Side-chain substitutions in a minibinder directed at CheY

The target is a CheY-family chemotaxis response regulator from a Nitrospirota bacterium. The site considered here is a helical face bearing hydrophobic and lysine side chains, together with the neighbouring loops.

Target sequence: MARFMIVDDSIFQRKTLEKMIVQMGWEVVAEASNGREAVERYPNSKPDLVLMDLVMPEMEGIEAVEKILELDKSAKIVVVSSMGYDEIVNKAMSLGAKQFISKPVNLGHAANIIKTVLEEGI

Starting minibinder, 88 residues: NKEVKELLNEIEQMIKNLKYFDPDELREFVKEWLRRFEKLAKEGGADLDGFIKIFERLLKALDDDDDDMKEDIADEAKEILDEYRKKQ

Backbone model:
């Protein structure tokens, strides 16, 4: 059973992603509304994948990606970004994020991306 | 305006995924969006009255369990959103 952390400052986004995760038979084990909370909660929640929003204070999202990967080099991070943040998505990928999902999120498409990332890390 | 753009993205995402949400969830989202629209309107930003009126109607349709009206209002909101983005 895949275990997820959702990091997004929007309650709407967190609930939307949670719905997809639960429908896929996966589990949400932690939520965070900013990068600092994400870094603090990551070690104890032990997620298989982190959905990381970059729309929060941009440096805080990128910093959280970097810090989580410093804590756990095997961390699987999929970033969620508006289409206008191509430079920031590229930065997150260069730091080690596995994939990205564009906003507005299409839940079917997002689920397929996430399945691919979960399977690649085997 | 980043805050307006993010709000419009959330609305579009709700419209695309409308079938996944129960009425209580939709009601909570619409209430939150109305608060954010009202705040933005007070700050003298964008003219968001069309969205405010549409979401007030959506709340009514949700309270009445009127699924046909809910879908029609969502379609109208999509049209307003598309027109707003073309002007930007």
């Amino acid at each position: 059973m895949a275990r997820f952390m959702i990091v997004d400052d929007s309650i709407f986004q967190r609930k939307t992603l949670e719905k997809m995760i639960v429908q896929m038979g996966w589990e949400v084990v932690a939520e965070a509304s900013n990068g600092r909370e994400a870094v603090e909660r990551y070690p104890n929640s032990k997620p298989d994948l982190v959905l990381m929003d970059l729309v929060m204070p941009e440096m805080e999202g990128i910093e959280a990606v970097e810090k989580i990967l410093e804590l756990d080099k095997s961390a699987k991070i999929v970033v969620v970004s508006s289409m206008g943040y191509d430079e920031i998505v590229n930065k997150a990928m260069s730091l080690g994020a596995k994939q990205f999902i564009s906003k507005p999120v299409n839940l079917g498409h997002a689920a397929n991306i996430i399945k691919t990332v979960l399977e690649e890390g085997i | 305006n980043k805050e307006v753009k993010e709000l419009l993205n959330e609305i579009e995402q709700m419209i695309k995924n409308l079938k996944y949400f129960d009425p209580d969830e939709l009601r909570e989202f619409v209430k939150e969006w109305l608060r954010r629209f009202e705040k933005l309107a007070k700050e003298g930003g964008a003219d968001l009255d069309g969205f405010i009126k549409i979401f007030e109607r959506l709340l009514k349709a949700l309270d009445d369990d009127d699924d046909d009206m809910k879908e029609d209002i969502a379609d109208e909101a999509k049209e307003i959103l598309d027109e707003y983005r073309k002007k930007q």

All structures and outcomes below are computational, so a prediction, not an assay, decides each comparison. The starting binder meets the target with its first two helices and the loop between them, gathering Glu10, Gln13, Met14, Phe29 and Trp33 around target Phe12. Each design is made from, and compared with, the best so far, called the reference. Substitutions are carried forward only when their design becomes the reference.

After E32D, the binder is predicted to hold the target more tightly than the starting design does. Binder Glu32, in helix 2, has no stable contact, whereas the shorter Asp32 rests against target Ile11, which binder Phe29 now also reaches. This closer fit seems to outweigh the contacts helix 1 loses at target Val105 and Leu107. The design becomes the reference.

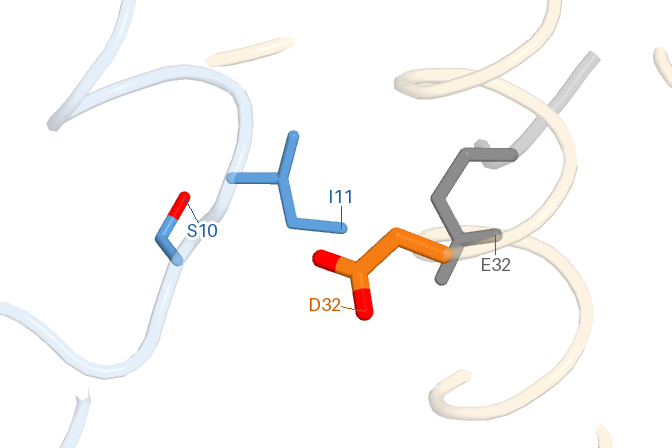
E32D beside target Ser10 and Ile11, with the old side chain gray, the new one orange and target residues blue. These views use one predicted model apiece and draw its polar contacts as dashes; the text follows the consensus of the predictions, so the two can differ.

Introducing M14R+R36E sharply lowers predicted affinity. In the reference, binder Met14 in helix 1 grazes target Phe12, and binder Arg36 in helix 2 lies against target Ser10. The variant cannot be placed reliably. A charge beside the aromatic ring or the charge reversal at position 36 could be responsible.

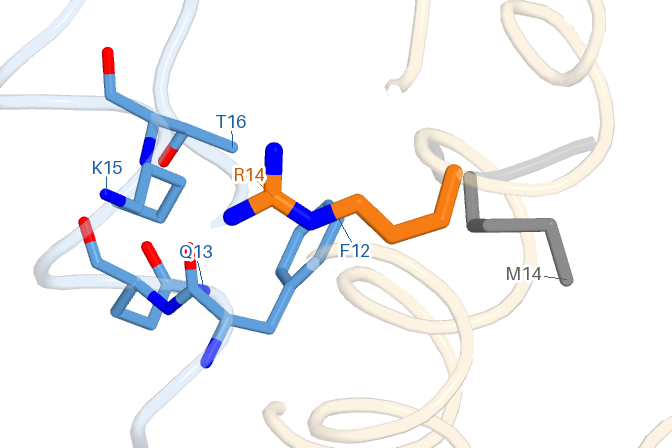
M14R laid onto the earlier pose, with target Phe12, Gln13, Lys15 and Thr16.

The model suggests that E6D+E10K greatly hinders recognition of the target. In helix 1 of the reference, Glu6 hydrogen-bonds to target Ser82, while Glu10 hydrogen-bonds to target Ser10 and touches target Phe12 and Gln13. No dependable pose emerges for the variant. Lysine's inability to accept a hydrogen bond may contribute, although the two substitutions are not separated.

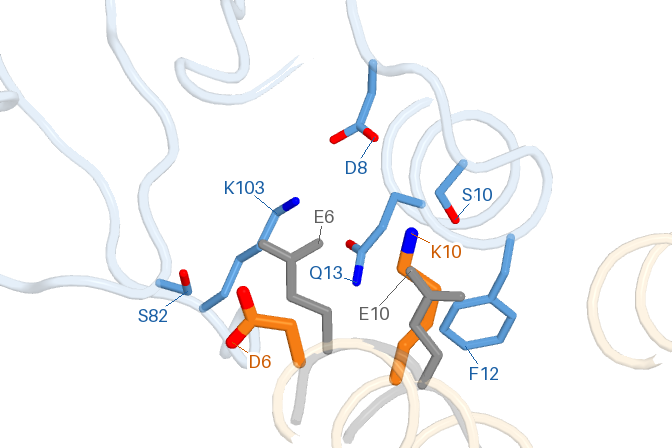
E6D+E10K laid onto the earlier pose, near target Ser10, Phe12, Ser82 and Lys103.

N9R leaves the design an about equally good binder in the prediction. Binder Asn9, in helix 1, has no regular partner, and the longer arginine only brushes target Ser82, apparently too lightly to matter.

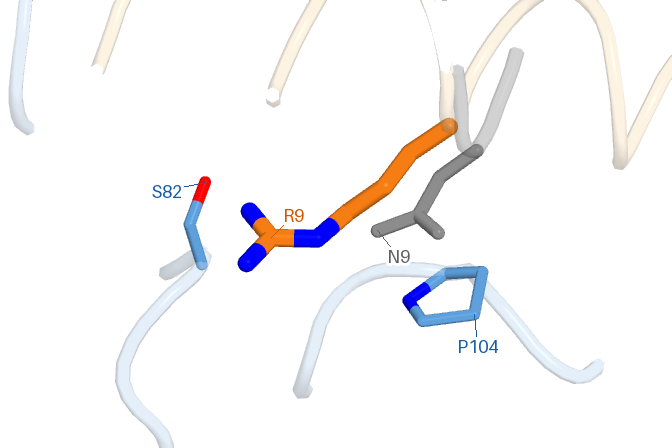
N9R with target Ser82 and Pro104.

With K2Q+E25L, predicted binding goes down. Binder position 2, in helix 1, loses its contact with target Met83. In helix 2, Leu25 still lies against target Lys15 but cannot reproduce the glutamate's salt bridge to target Lys19. The pose shifts, and binder Phe29 and Asp32 leave target Ile11. The missing charge pair is a plausible cause, though it is not isolated.

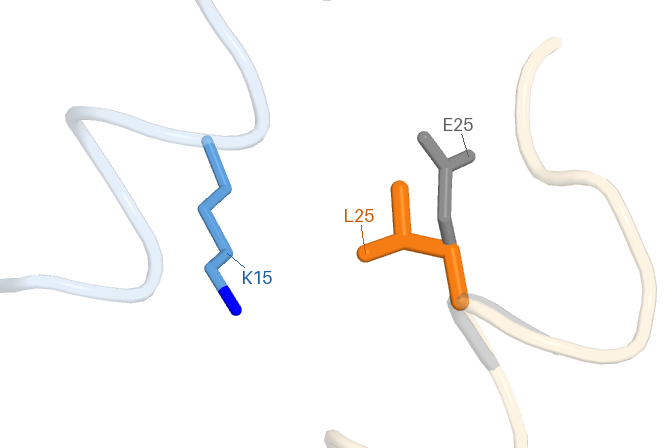
E25L beside target Lys15, with the old binder laid onto the new pose.

After E10D, the binder is expected to hold the target more loosely than the reference does. Binder Asp10 retains the hydrogen bond to target Ser10 and the contact with Phe12, but no longer packs against target Gln13. Binder Glu25 also comes away from target Lys15. Since the charge is unchanged, side-chain length appears to matter at position 10.

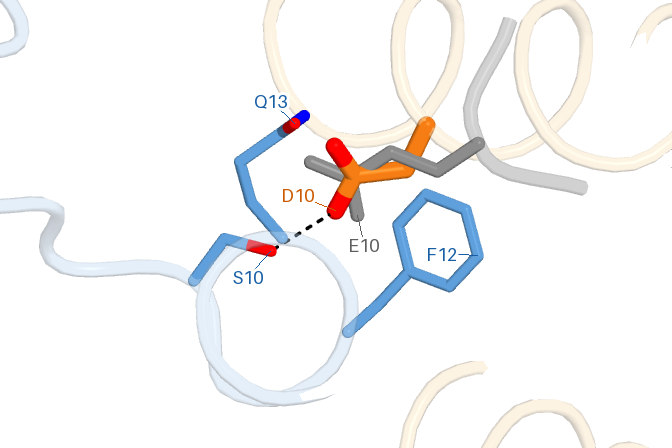
E10D with target Ser10, Phe12 and Gln13.

Introducing M14N+R36Q greatly reduces computed affinity. Neutral amides replace the binder methionine near target Phe12 and the arginine on target Ser10, and the complex again lacks a trustworthy pose. Unfavourable new charges cannot explain this result, which suggests that at least one original side chain is needed, whether for the interface or for the binder's fold.

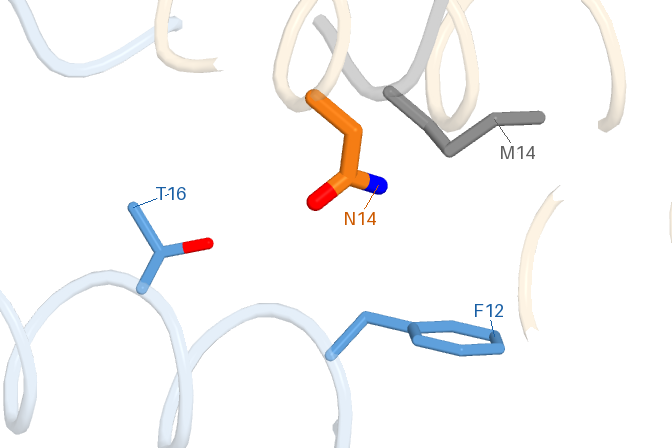
M14N with target Phe12 and Thr16.

F21Y+D32V is modelled as a large loss of affinity. Binder Phe21, in the loop, touches target Phe12 and Lys19; tyrosine keeps the former but trades the latter for target Thr16, to which it hydrogen-bonds. In the shifted pose, binder Val32 and Phe29 are both off target Ile11. The new hydrogen bond, and added contacts at target Pro104 and Val105, apparently fail to compensate.

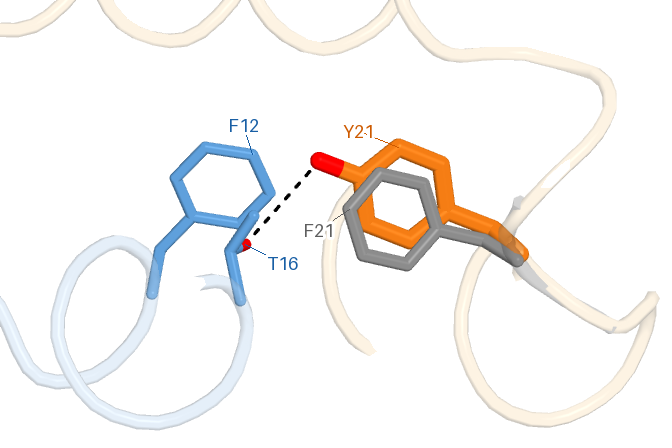
F21Y with target Phe12 and Thr16, the old binder laid onto the new pose.

The model suggests that Y20K has little effect on recognition. Binder Tyr20, at the end of helix 1, leans on target Lys19, which the replacement lysine hardly reaches. The aromatic ring therefore seems dispensable.

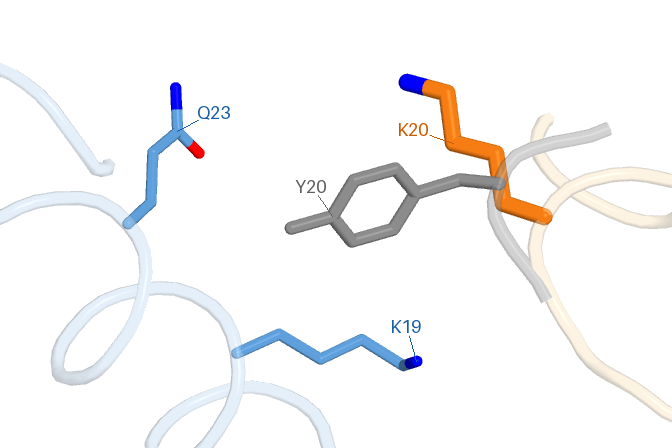
Y20K with target Lys19 and Gln23.

F29L leaves the design a far weaker binder by prediction. Binder Phe29, in helix 2, spans target Ile11, Phe12 and Lys15, and with leucine no reliable arrangement is found. Hydrophobicity alone appears insufficient to fit this patch.

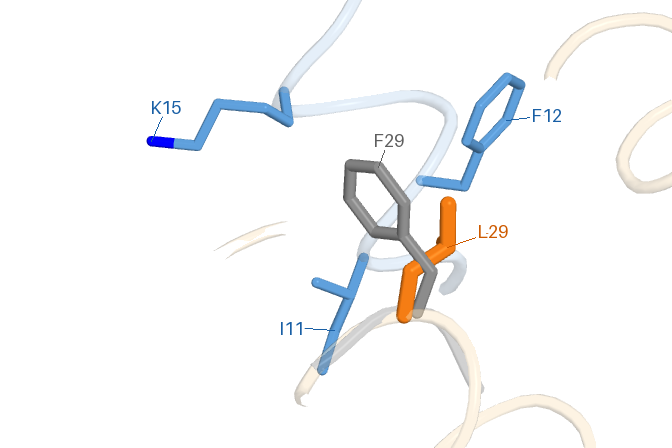
F29L laid onto the earlier pose, with target Ile11, Phe12 and Lys15.

With Y20F+F21L+E25D, computed binding falls. Binder Phe20 only skims target Lys19 and Gln23, and Leu21 meets target Thr16 instead of Phe12 and Lys19. Binder Asp25 forms salt bridges to both target Lys15 and Lys19, yet the pose moves and binder Phe29 and Asp32 lose target Ile11. Removing the ring at position 21 may cost more than the extra salt bridge returns.

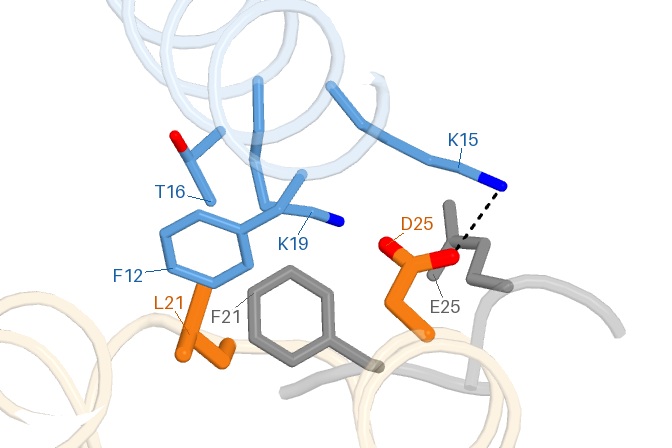
F21L+E25D with target Phe12, Lys15, Thr16 and Lys19.

After Y20L+E25D+F29I, the binder is predicted to hold the target more tightly than the reference does. Binder Leu20 lightly touches target Lys19 and Leu107, Asp25 again pairs with target Lys15 and Lys19, and binder Glu28 gains a salt bridge to Lys15. Binder Ile29 preserves the contacts with target Ile11, Phe12 and Lys15, so its branching may suit the patch better than leucine's, although the accompanying substitutions differ. The richer charge network could explain the gain, but no substitution can be credited alone. All three pass into the new reference.

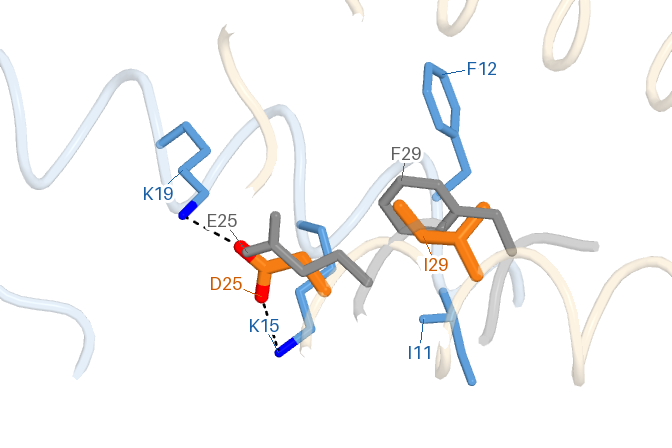
E25D+F29I with target Ile11, Phe12, Lys15 and Lys19.

Introducing E6L+L20A+E28K lowers predicted affinity. Binder Leu6 gives up the salt bridge to target Lys103 and merely grazes Ser82, while binder Ala20 makes a backbone hydrogen bond to target Lys19. In helix 2, Lys28 puts a positive charge beside target Lys15, where a salt bridge had been, and binder Asp25 loses its pairing with target Lys19. Repulsion is a likely contributor.

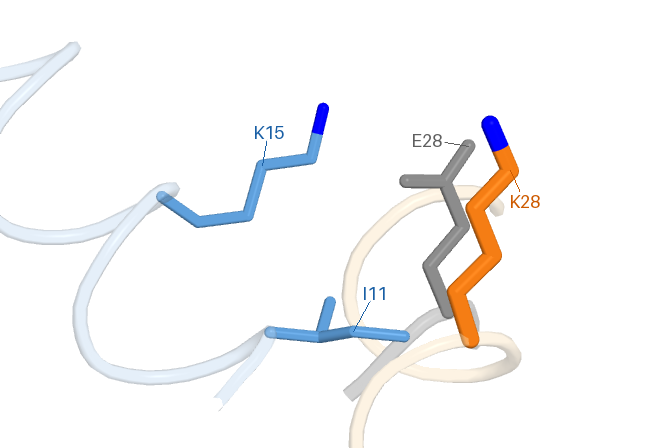
E28K with target Ile11 and Lys15.

E10Q+Q13M+D32E greatly decreases modelled affinity. Binder Met13, in helix 1, stays on target Phe12 but loses the glutamine's contact with target Pro104. Binder Gln10 and Glu32 keep their predecessors' contacts, including hydrogen bonds to target Ser10 and the Ile11 backbone respectively, and binder Arg36 even gains a salt bridge to target Asp9. The contacts do not account for so large a loss.

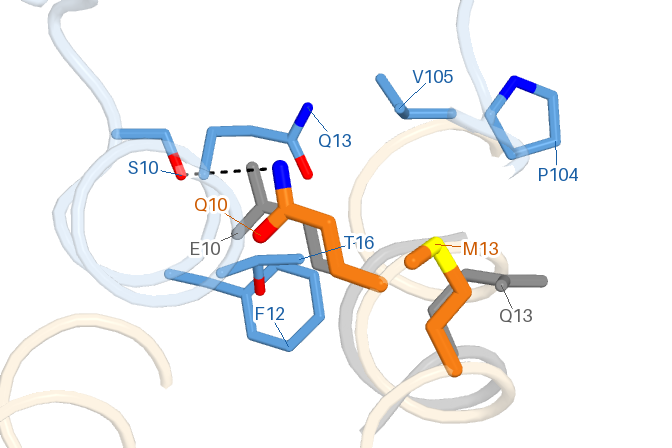
E10Q+Q13M with target Ser10, Phe12, Pro104 and Val105.

The model suggests that F21L+D32E strongly hinders recognition. Binder Phe21 covers target Phe12, Lys15, Thr16 and Lys19, whereas leucine reaches neither lysine, and binder Trp33 also parts from target Phe12. Binder Glu32 keeps the aspartate's contacts with target Ile11. Reduced packing is a reasonable explanation, but D32E is shared with the preceding design and may carry its own cost.

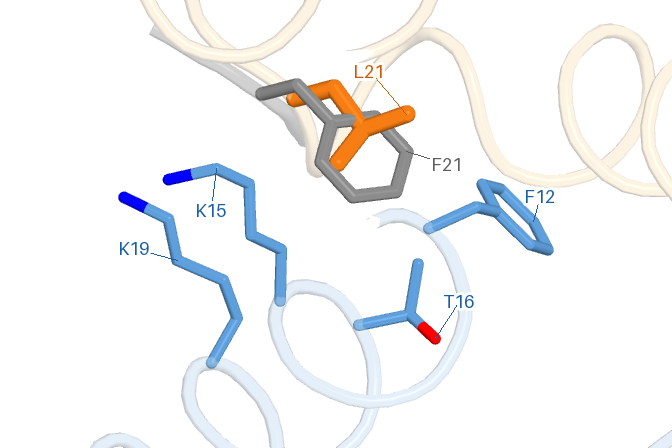
F21L with target Phe12, Lys15, Thr16 and Lys19.

E76V leaves a binder predicted to be about as good as the reference. Position 76, in binder helix 4, has no lasting target contact with either side chain. Binder Phe21 loses its contact with target Lys19 without evident penalty.

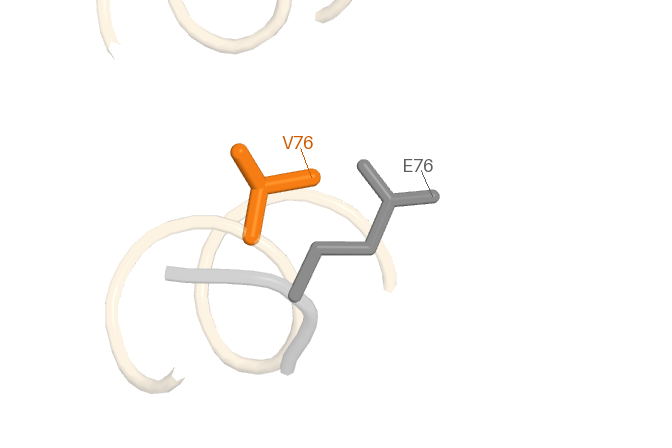
E76V, with no target residue close enough to be drawn.

With E6K, predicted binding stays roughly level. Binder Glu6 pairs with target Lys103, and lysine pairs with target Asp9 instead. Because the target offers both charges here, one salt bridge can apparently replace the other.

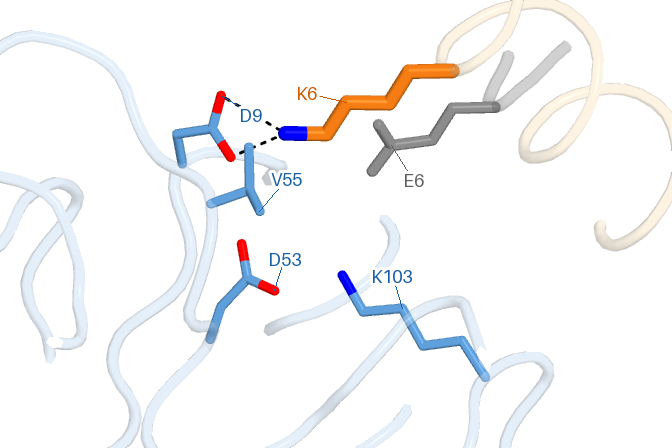
E6K with target Asp9, Asp53, Val55 and Lys103.

After N17L+A46L, the binder is expected to hold the target more tightly than the reference does. Binder Asn17, in helix 1, has no persistent contact in the reference, while leucine lightly meets target Phe12 and Thr16. Binder loop position 46 engages the target neither before nor after. Binder Gln13 gains a hydrogen bond to the target Val105 backbone, although Phe21 loses target Lys19 and Trp33 loses target Phe12. Nonpolar cover from Leu17 may help, but an indirect effect of Leu46 cannot be excluded. The design becomes the reference.

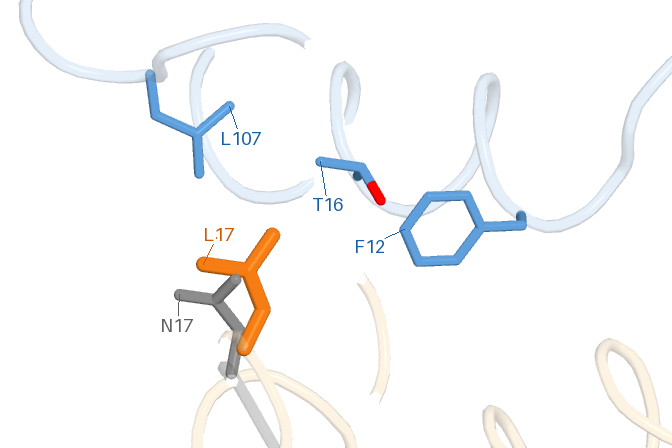
N17L with target Phe12, Thr16 and Leu107.

Introducing K5M+E10D+D49S lowers computed affinity. Binder positions 5, in helix 1, and 49, in a loop, remain without stable target contacts. Binder Asp10 stays on target Phe12 but hydrogen-bonds to target Gln13 instead of Ser10, and binder Asp32 loses its bond to the target Ile11 backbone. Binder Phe21 and Trp33 recover their lost contacts, seemingly to insufficient effect. The result agrees with that of E10D alone.

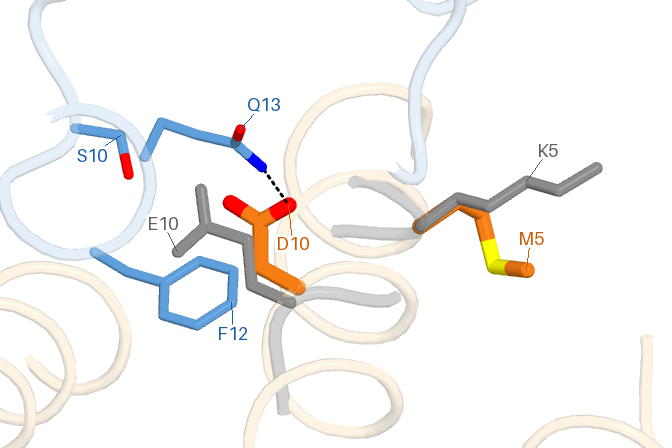
K5M+E10D with target Ser10, Phe12 and Gln13.

The best design overall carries N17L+Y20L+E25D+F29I+E32D+A46L. It is predicted to bind far better than the starting design, and its interface is modelled with confidence.

Final sequence: NKEVKELLNEIEQMIKLLKLFDPDDLREIVKDWLRRFEKLAKEGGLDLDGFIKIFERLLKALDDDDDDMKEDIADEAKEILDEYRKKQ

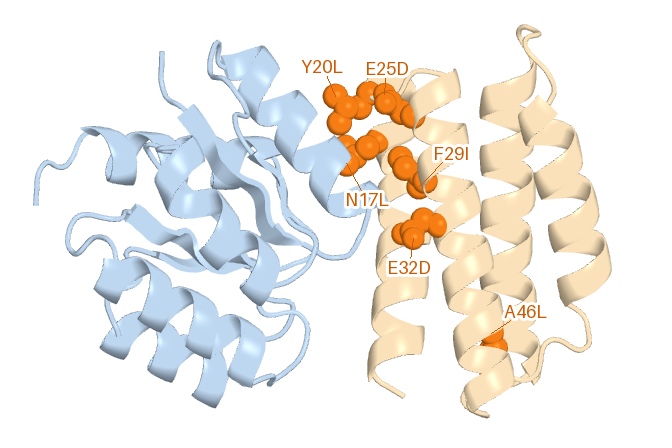
The final complex, with the target pale blue, the binder pale orange and side chains that differ from the start as orange spheres.

The predictions favor a binder that surrounds target Ile11 and Phe12 with closely fitting side chains and presents acids to target Lys15 and Lys19. On binder helix 2, this means Asp25 and Glu28 facing the lysines, isoleucine or phenylalanine at position 29, and a short aspartate at position 32 against target Ile11. In the binder loop, phenylalanine is preferred at position 21. On helix 1, the favored residues are a full-length glutamate at position 10 for target Ser10, glutamine at position 13 for target Pro104 and Val105, and possibly leucine at position 17. Binder Met14 and Arg36 are best retained, although they are tested only together, while positions 6, 9, 20 and 76 tolerate the single substitutions tried. The clearest things to avoid are aspartate at position 10 and leucine at position 29. Combined substitutions also argue against removing the acid at position 10 or 25, placing a positive charge at position 28, replacing Phe21, and exchanging Asp32 for glutamate or valine.